Interviewer: The target is the biotin carboxyl carrier protein subunit of acetyl-CoA carboxylase from Bacillota.

Target sequence: MRKFIVTINGNDYEVGVEEIGAEERVVNTIAAAPVAAAPAQQAAPAAAVNGEKILSPFPGLIKKLLVAEGSAVKKDQPILVLEAMKMDNDITAPCDGKVSFKTAVGNNVETNAVLAIIG

Starting minibinder: SPPDGYVDLDVEVRPIDENNEEIKGKVAKFTVPVPKEVAEKMTDEQWEIFAKFVAKKGEKILAN

This is the structural model for those sequences.
């Protein structure tokens, strides 16, 4: 994790910034047996009907979707770009799961608008 | 100057090392135009989230 001090109008904030995604994923272990990790995926999907909602932290514009609808994503993986306050802001997944977008590129969203569900 | 209804926030982004010390000579200074209404109503939590976005922008500036 990279740390920064951000000063905004004389107020200091200590923040951490991570590039999370496939790189955080530990390479498959040396286990000789076919570990379930390799197939990772398909065993779990239907369990989470509700899913975790991803809410917009600020009013802004959906500039880009970084993953496809229904893609498997990992916690802290960037899934879309929100343009807020004239900055491009990566919105990350709060948990592992499949992403279901509830917005689209070009949509304006308000604070707490549902952007996606991870299920 | 900022667009109508916005204020420019002066920001600095300073990377710190594992010892919580500033890395000398690395600072990104820029302004962020923010809607006045948003700036007046932001909670402490929203300021922290905003600072994360500012830090990411500053990091990209420092990487160039």
């Amino acid at each position: 994790m990279r740390k920064f001090i951000v000063t905004i109008n004389g107020n200091d904030y200590e923040v951490g910034v991570e590039e999370i995604g496939a790189e955080e994923r530990v390479v498959n272990t040396i286990a000789a047996a076919p570990v379930a990790a390799a197939p990772a995926q398909q065993a779990a999907p239907a369990a989470a009907v509700n899913g975790e909602k991803i809410l917009s932290p600020f009013p802004g514009l959906i500039k880009k979707l970084l993953v496809a609808e229904g893609s498997a994503v990992k916690k802290d993986q960037p899934i879309l770009v929100l343009e807020a306050m004239k900055m491009d802001n990566d919105i990350t997944a709060p948990c592992d799961g499949k992403v279901s977008f509830k917005t689209a590129v070009g949509n304006n969203v308000e604070t707490n608008a549902v952007l996606a569900i991870i299920g | 100057s900022p667009p109508d209804g916005y204020v420019d926030l002066d920001v600095e982004v300073r990377p710190i090392d594992e010892n919580n010390e500033e890395i000398k000579g690395k600072v990104a200074k820029f302004t962020v135009p923010v809607p006045k209404e948003v700036a007046e109503k932001m909670t402490d939590e929203q300021w922290e989230i905003f600072a994360k976005f500012v830090a990411k922008k500053g990091e990209k500036i420092l990487a160039n």

Designer: All structures here are computed, and every effect on binding reflects a calculated interface score rather than an experiment.

Interviewer: What do E12L, A51I and F53L do to the binder?

Designer: The mutant ranks about level with the start, which remains the incumbent. On the first strand, Leu12 keeps its backbone hydrogen bond to target Thr7 and adds side-chain contact. On the second helix, Ile51 trades target Val6 and Tyr13 for Val15, while Leu53 leaves Pro57 and Phe58 for Met87. Gains and losses may cancel.

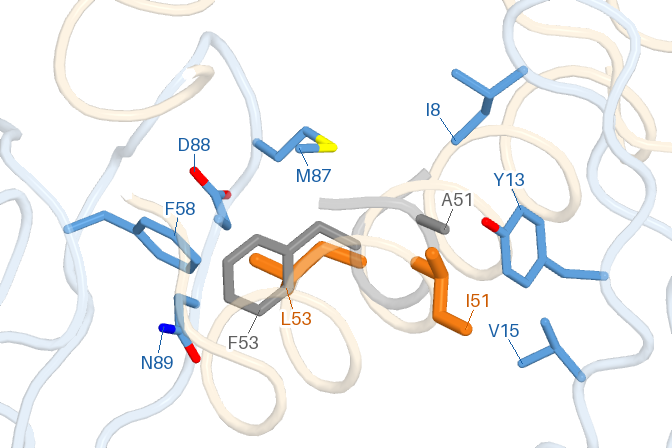
F53L and A51I near target Tyr13, Val15, Phe58 and Met87, with old side chains gray, new ones orange and target residues blue. Dashes in these pictures mark polar contacts in a single prediction; the text counts only contacts that most of the models share.

Interviewer: What about I49Y, on the second helix?

Designer: It is predicted to impair binding, so Ile49 stays. Tyrosine lies against the same target loop residues, Pro57 and Phe58, but neighboring binder Phe50 loses target Met85, and binder Asp10 loses a hydrogen bond to target Asn9. The larger ring may nudge the binder out of position.

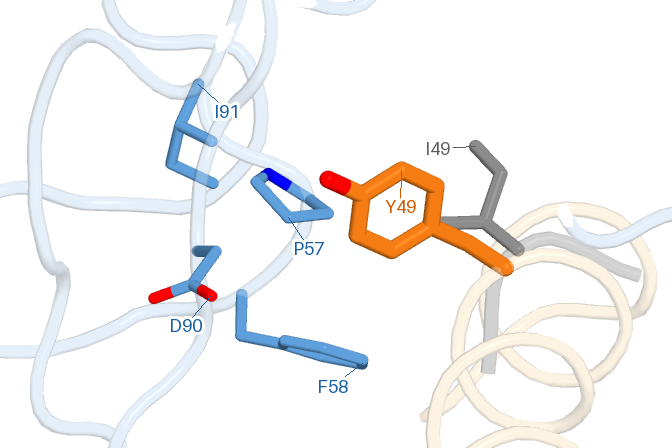
I49Y beside target Pro57 and Phe58.

Interviewer: How does the combination of L9F, D10N and W47Y fare?

Designer: Computed binding goes up, making this the incumbent. On the first strand, Phe9 keeps leucine's contact with target Ile8 and also reaches Asn9, while Asn10 preserves the hydrogen bonds to that asparagine. Helical Tyr47 covers target Ile8 and Tyr13 as tryptophan did. Phe9's broader surface may help, but the mutations share the credit.

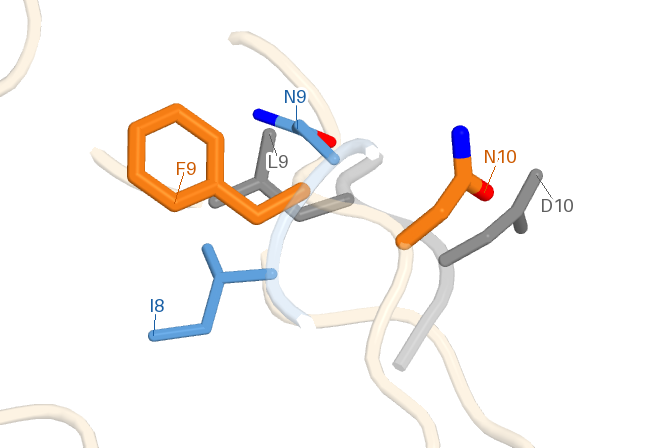
D10N and L9F alongside target Ile8 and Asn9.

Interviewer: And P33I, F50R and K56M?

Designer: That mutant is far inferior by the score and is discarded. No reliable bound arrangement emerges, so its contacts are unknown. In the incumbent, Pro33 touches target Lys86, Lys56 touches target Val17, and Phe50 nestles among target Ile8, Phe58 and Met85. Putting charged arginine into that oily patch is a plausible cause, though it is not isolated.

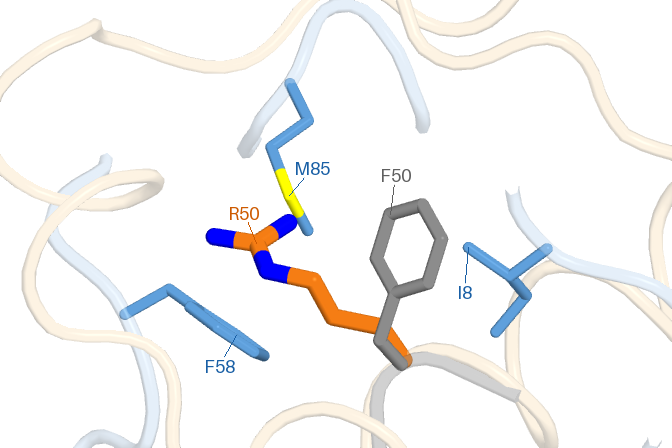
F50R overlaid on the incumbent's pose, with target Ile8, Phe58 and Met85.

Interviewer: What happens with P15V, E22D and E59I?

Designer: The modelled interface deteriorates, and the incumbent stands. Strand residue 15 meets target Phe4 either way, and loop residue 22 has no lasting target contact. The clearest change is on the second helix, where Ile59 keeps target Phe4 but cannot form glutamate's salt bridge to Arg2.

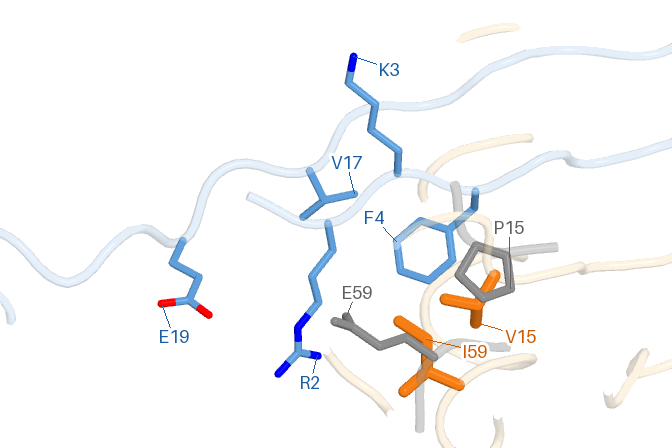
E59I and P15V around target Arg2 and Phe4.

Interviewer: Suppose the second helix takes E48R, F53M and V54A.

Designer: This ranks higher and becomes the incumbent. Flexible Met53 gives up target Pro57, retains Phe58 and Asn89, and adds Met87. Ala54 only grazes target Val6 and Met87, and Arg48 just brushes target Val15. Meanwhile, binder Phe50 gains target Met87, and binder Lys56 forms a salt bridge to target Asp90. Slimmer side chains at 53 and 54 may let the helix settle more snugly.

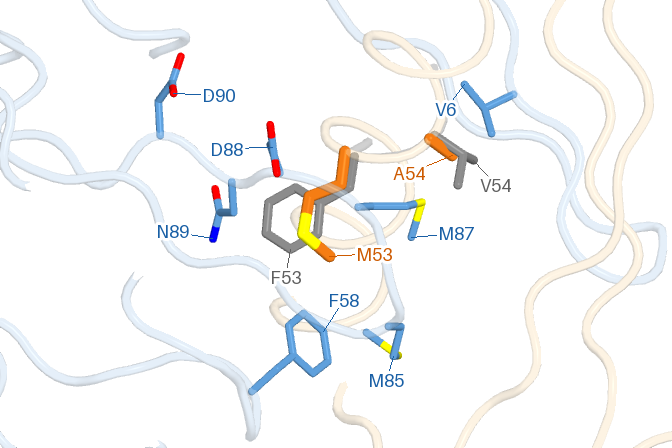
F53M and V54A facing target Val6, Phe58, Met87 and Asn89.

Interviewer: What does P33L do alone?

Designer: It is predicted to improve binding and is carried forward. This second-strand position only skims target Met85 before and after, so its own contacts do not explain the gain. Binder Met53 does pick up target Ala84. Leucine generally suits a strand better than proline, so the benefit may come through the binder's shape.

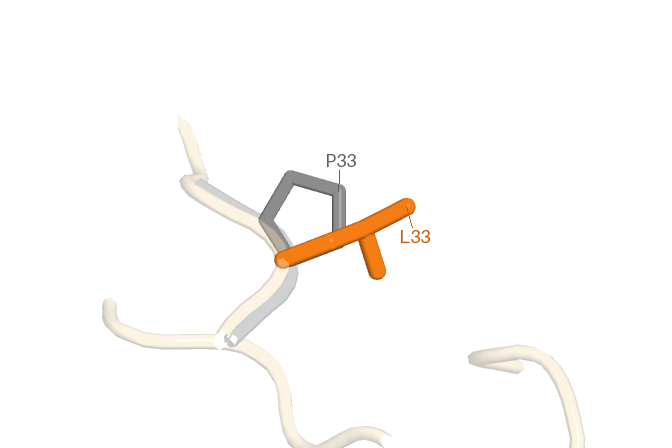
P33L, with no target residue near enough to draw.

Interviewer: And reversing a charge with E59R?

Designer: Computed binding goes down, so Glu59 stays. Arginine still rests on target Phe4, but the salt bridge and packing with target Arg2 disappear. A positive side chain cannot supply the countercharge that Arg2 appears to favor.

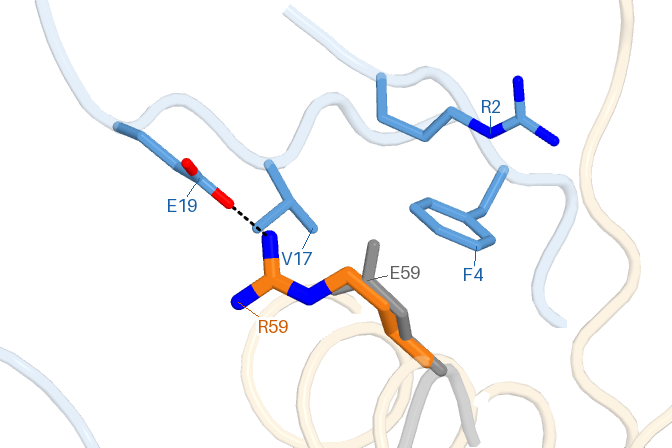
E59R near target Arg2 and Phe4.

Interviewer: How about K29V, on the second strand?

Designer: The ranking is essentially unchanged, and the incumbent keeps Lys29. Neither side chain makes steady contact with the target, which probably explains the indifference.

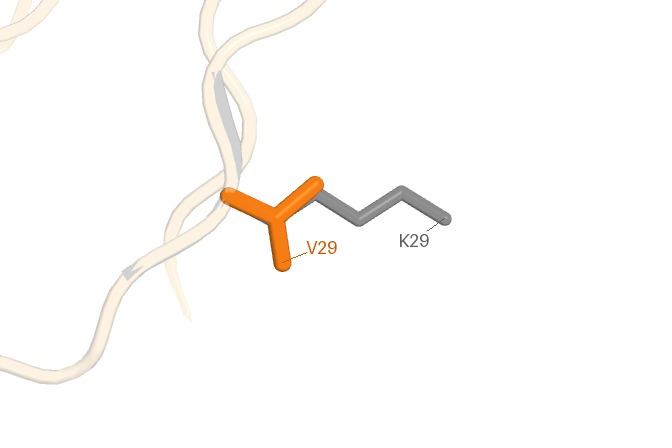
K29V, with the earlier binder overlaid on the mutant's pose and no target residue close enough to show.

Interviewer: What comes of E59V?

Designer: It ranks lower and is dropped. Valine keeps target Phe4 and loses Arg2, while binder Ile16 slips off target Glu14. Isoleucine, arginine and valine at position 59 all preserve the Phe4 contact and forfeit the salt bridge, which suggests that the negative charge is what matters.

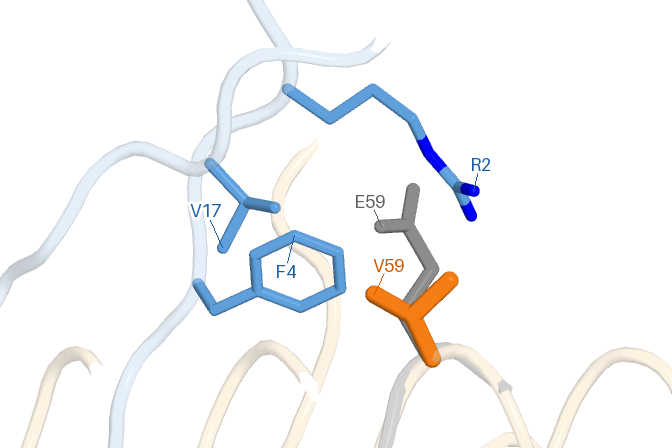
E59V beside target Arg2, Phe4 and Val17.

Interviewer: Take F9N, Q46I and F50L together.

Designer: The modelled interface deteriorates sharply, with no trustworthy docked position, so the incumbent holds. The mutations remove Phe9's ring from target Ile8 and Asn9, Gln46's hydrogen bond to the backbone of target Pro57, and Phe50's ring from target Ile8, Phe58, Met85 and Met87. Isoleucine's side chain cannot hydrogen-bond and leucine offers less surface than phenylalanine, but the blame cannot be divided.

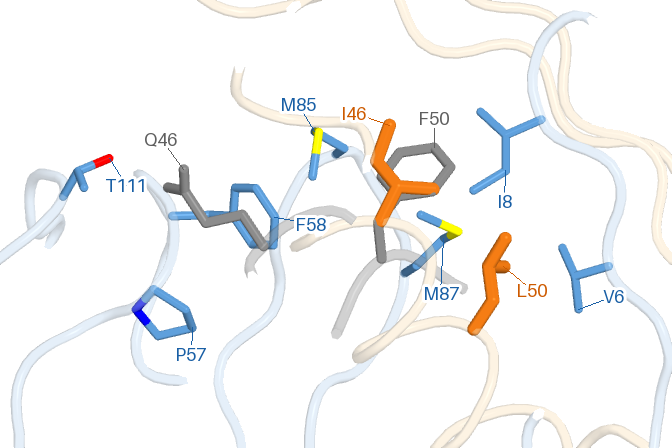
F50L and Q46I overlaid on the incumbent's pose, among target Ile8, Pro57, Phe58, Met85 and Met87.

Interviewer: Where do P3E, I16L and K56R leave things?

Designer: The mutant is superior by the score and takes over as incumbent. Loop residue 3 stays clear of the target. Leu16 keeps the backbone hydrogen bond to target Lys3 and the packing along Lys3, Phe4 and Ile5, but sheds Glu14. Arg56 inherits lysine's contact with target Val17 and its salt bridge to Asp90. Arginine's broader charged group might pair better, though the contacts do not explain the gain.

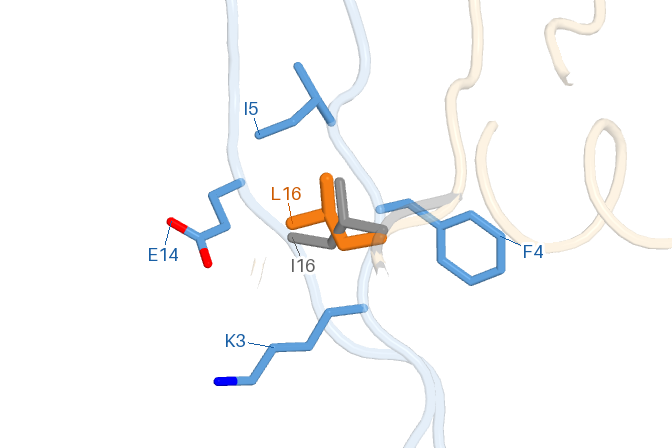
I16L against target Lys3, Phe4, Ile5 and Glu14.

Interviewer: What is the effect of E12A, Q46H and A54F?

Designer: Computed binding falls steeply, and none is kept. Ala12 retains the backbone bond to target Thr7. His46, however, loses glutamine's hydrogen bond to target Pro57 and its contact with Phe58. Bulky Phe54 reaches target Ile8 and Met87, while binder Met42 and Ile49 both lose target Phe58. The ring may wedge the helix away from that loop, although the lost hydrogen bond could matter as much.

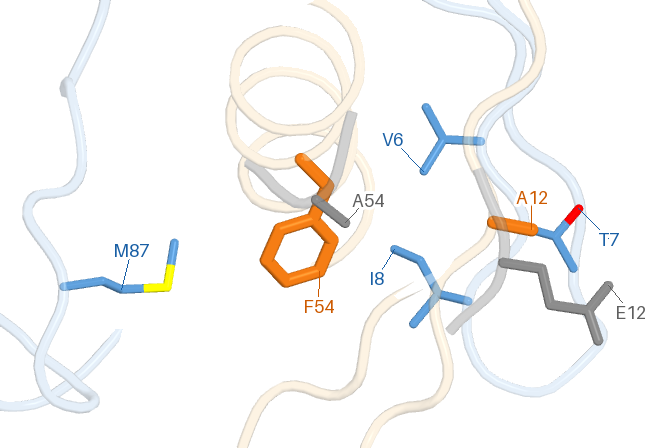
E12A and A54F near target Val6, Thr7, Ile8 and Met87.

Interviewer: And R14L, I49L and M53Q?

Designer: They rank far lower, leaving the incumbent in place. Leu14 still pairs with the backbone of target Ile5 but lacks arginine's hydrogen bond to Thr7. Leu49 loses target Phe58 and hardly reaches Pro57. Polar Gln53 keeps target Met87 and Asn89 but loses Phe58 and Ala84. Uncovering Phe58 at both helix positions is probably costly.

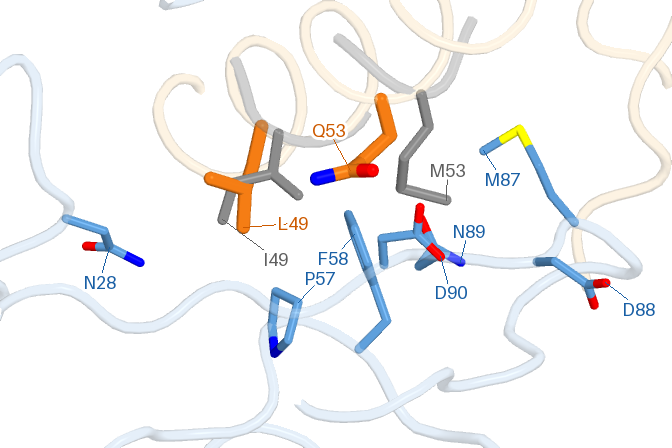
M53Q and I49L with target Pro57, Phe58, Met87 and Asn89.

Interviewer: What does F50W do by itself?

Designer: It is predicted to impair binding severely, so Phe50 stays. Tryptophan keeps target Ile8, Met85 and Met87 and adds Phe58. Yet binder Val38 shifts from target Phe58 to Met85, binder Met53 loses target Ala84, and binder Phe9 loses target Asn9, although hydrogen bonds to Asn9 appear. The larger ring seems to disturb a close fit, so touching more residues need not help.

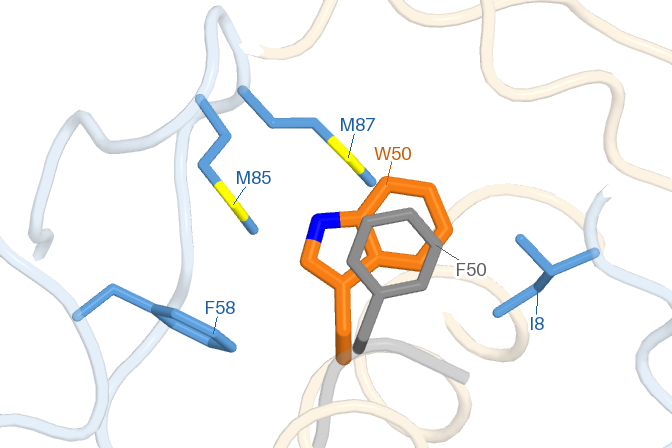
F50W amid target Ile8, Phe58, Met85 and Met87.

Interviewer: How do V13A, L16H and M53S compare?

Designer: The mutant is much inferior by the score and is set aside. Ala13 loses target Val6, and His16 keeps its backbone bond but loses packing against target Lys3 and Phe4. Ser53 hydrogen-bonds to target Asn89 while abandoning Phe58 and Ala84. Binder Glu59's salt bridge to target Arg2 also goes. The new polar contact apparently cannot offset these losses.

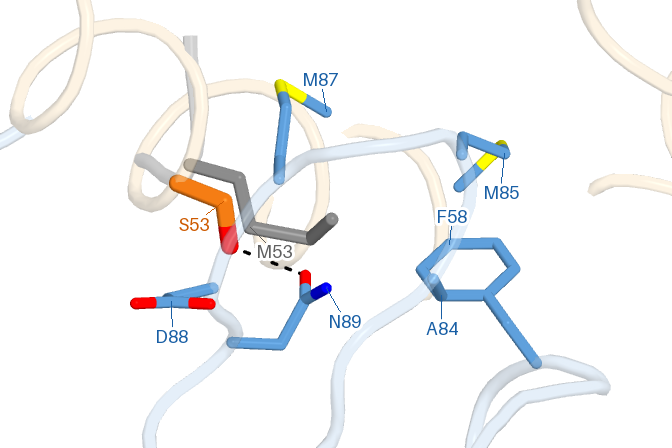
M53S near target Phe58, Ala84, Met87 and Asn89.

Interviewer: What about P15R, R48E and F50Y?

Designer: Computed binding drops heavily, and the incumbent is retained. Arg15 still touches target Phe4 but brings a like charge close to Arg2. Glu48 gives up a faint contact with target Val15. Tyr50 adds target Phe58, as tryptophan did, while binder Gln46 and Ile49 lose it. Charge repulsion and a hydroxyl in a hydrophobic patch may both contribute.

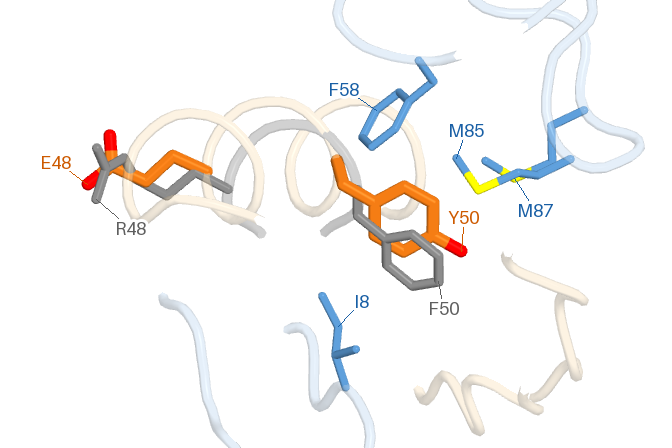
F50Y and R48E, shown with target Ile8, Phe58, Met85 and Met87.

Interviewer: Which design comes out best overall?

Designer: The one carrying P3E, L9F, D10N, I16L, P33L, W47Y, E48R, F53M, V54A and K56R. It ranks far higher than the start, and its interface is predicted with confidence.

Final sequence: SPEDGYVDFNVEVRPLDENNEEIKGKVAKFTVLVPKEVAEKMTDEQYRIFAKMAARKGEKILAN

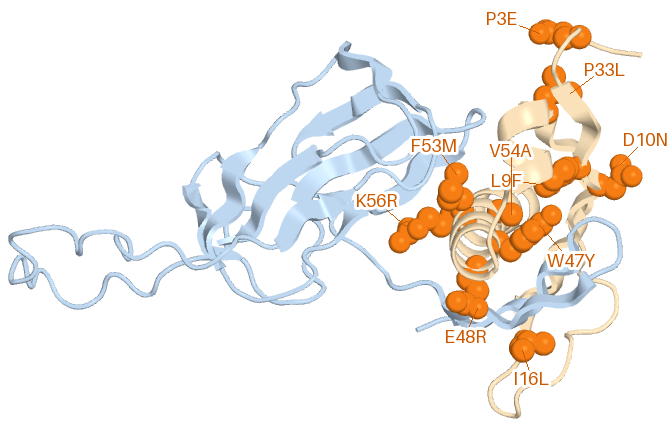
The whole final complex, with the target pale blue, the binder pale orange and side chains that differ from the start as orange spheres.

Interviewer: So what does this target want from a binder?

Designer: The predictions favor a strand and a helix working together. Binder residues 10, 12, 14 and 16 make backbone hydrogen bonds to target Asn9, Thr7, Ile5 and Lys3, while hydrophobic Phe9, Val13, Pro15 and Leu16 cover that target strand.

On the helix, they favor Phe50 against target Ile8, Met85 and Met87, branched Ile49 against Pro57 and Phe58, and flexible, nonpolar Met53 across Phe58, Ala84 and Met87. An aromatic at 47, a small residue at 54 and hydrogen-bonding Gln46 complete the fit, though their support comes from combined mutations. At the edge, they favor a negative residue at 59 for target Arg2 and a positive one at 56 for target Asp90. Leucine is preferred to proline at 33.

They argue against replacing Phe50, removing Glu59's charge or putting tyrosine at 49 and, less certainly, against bulk at 54, polar residues at 53 and positive charge near target Arg2.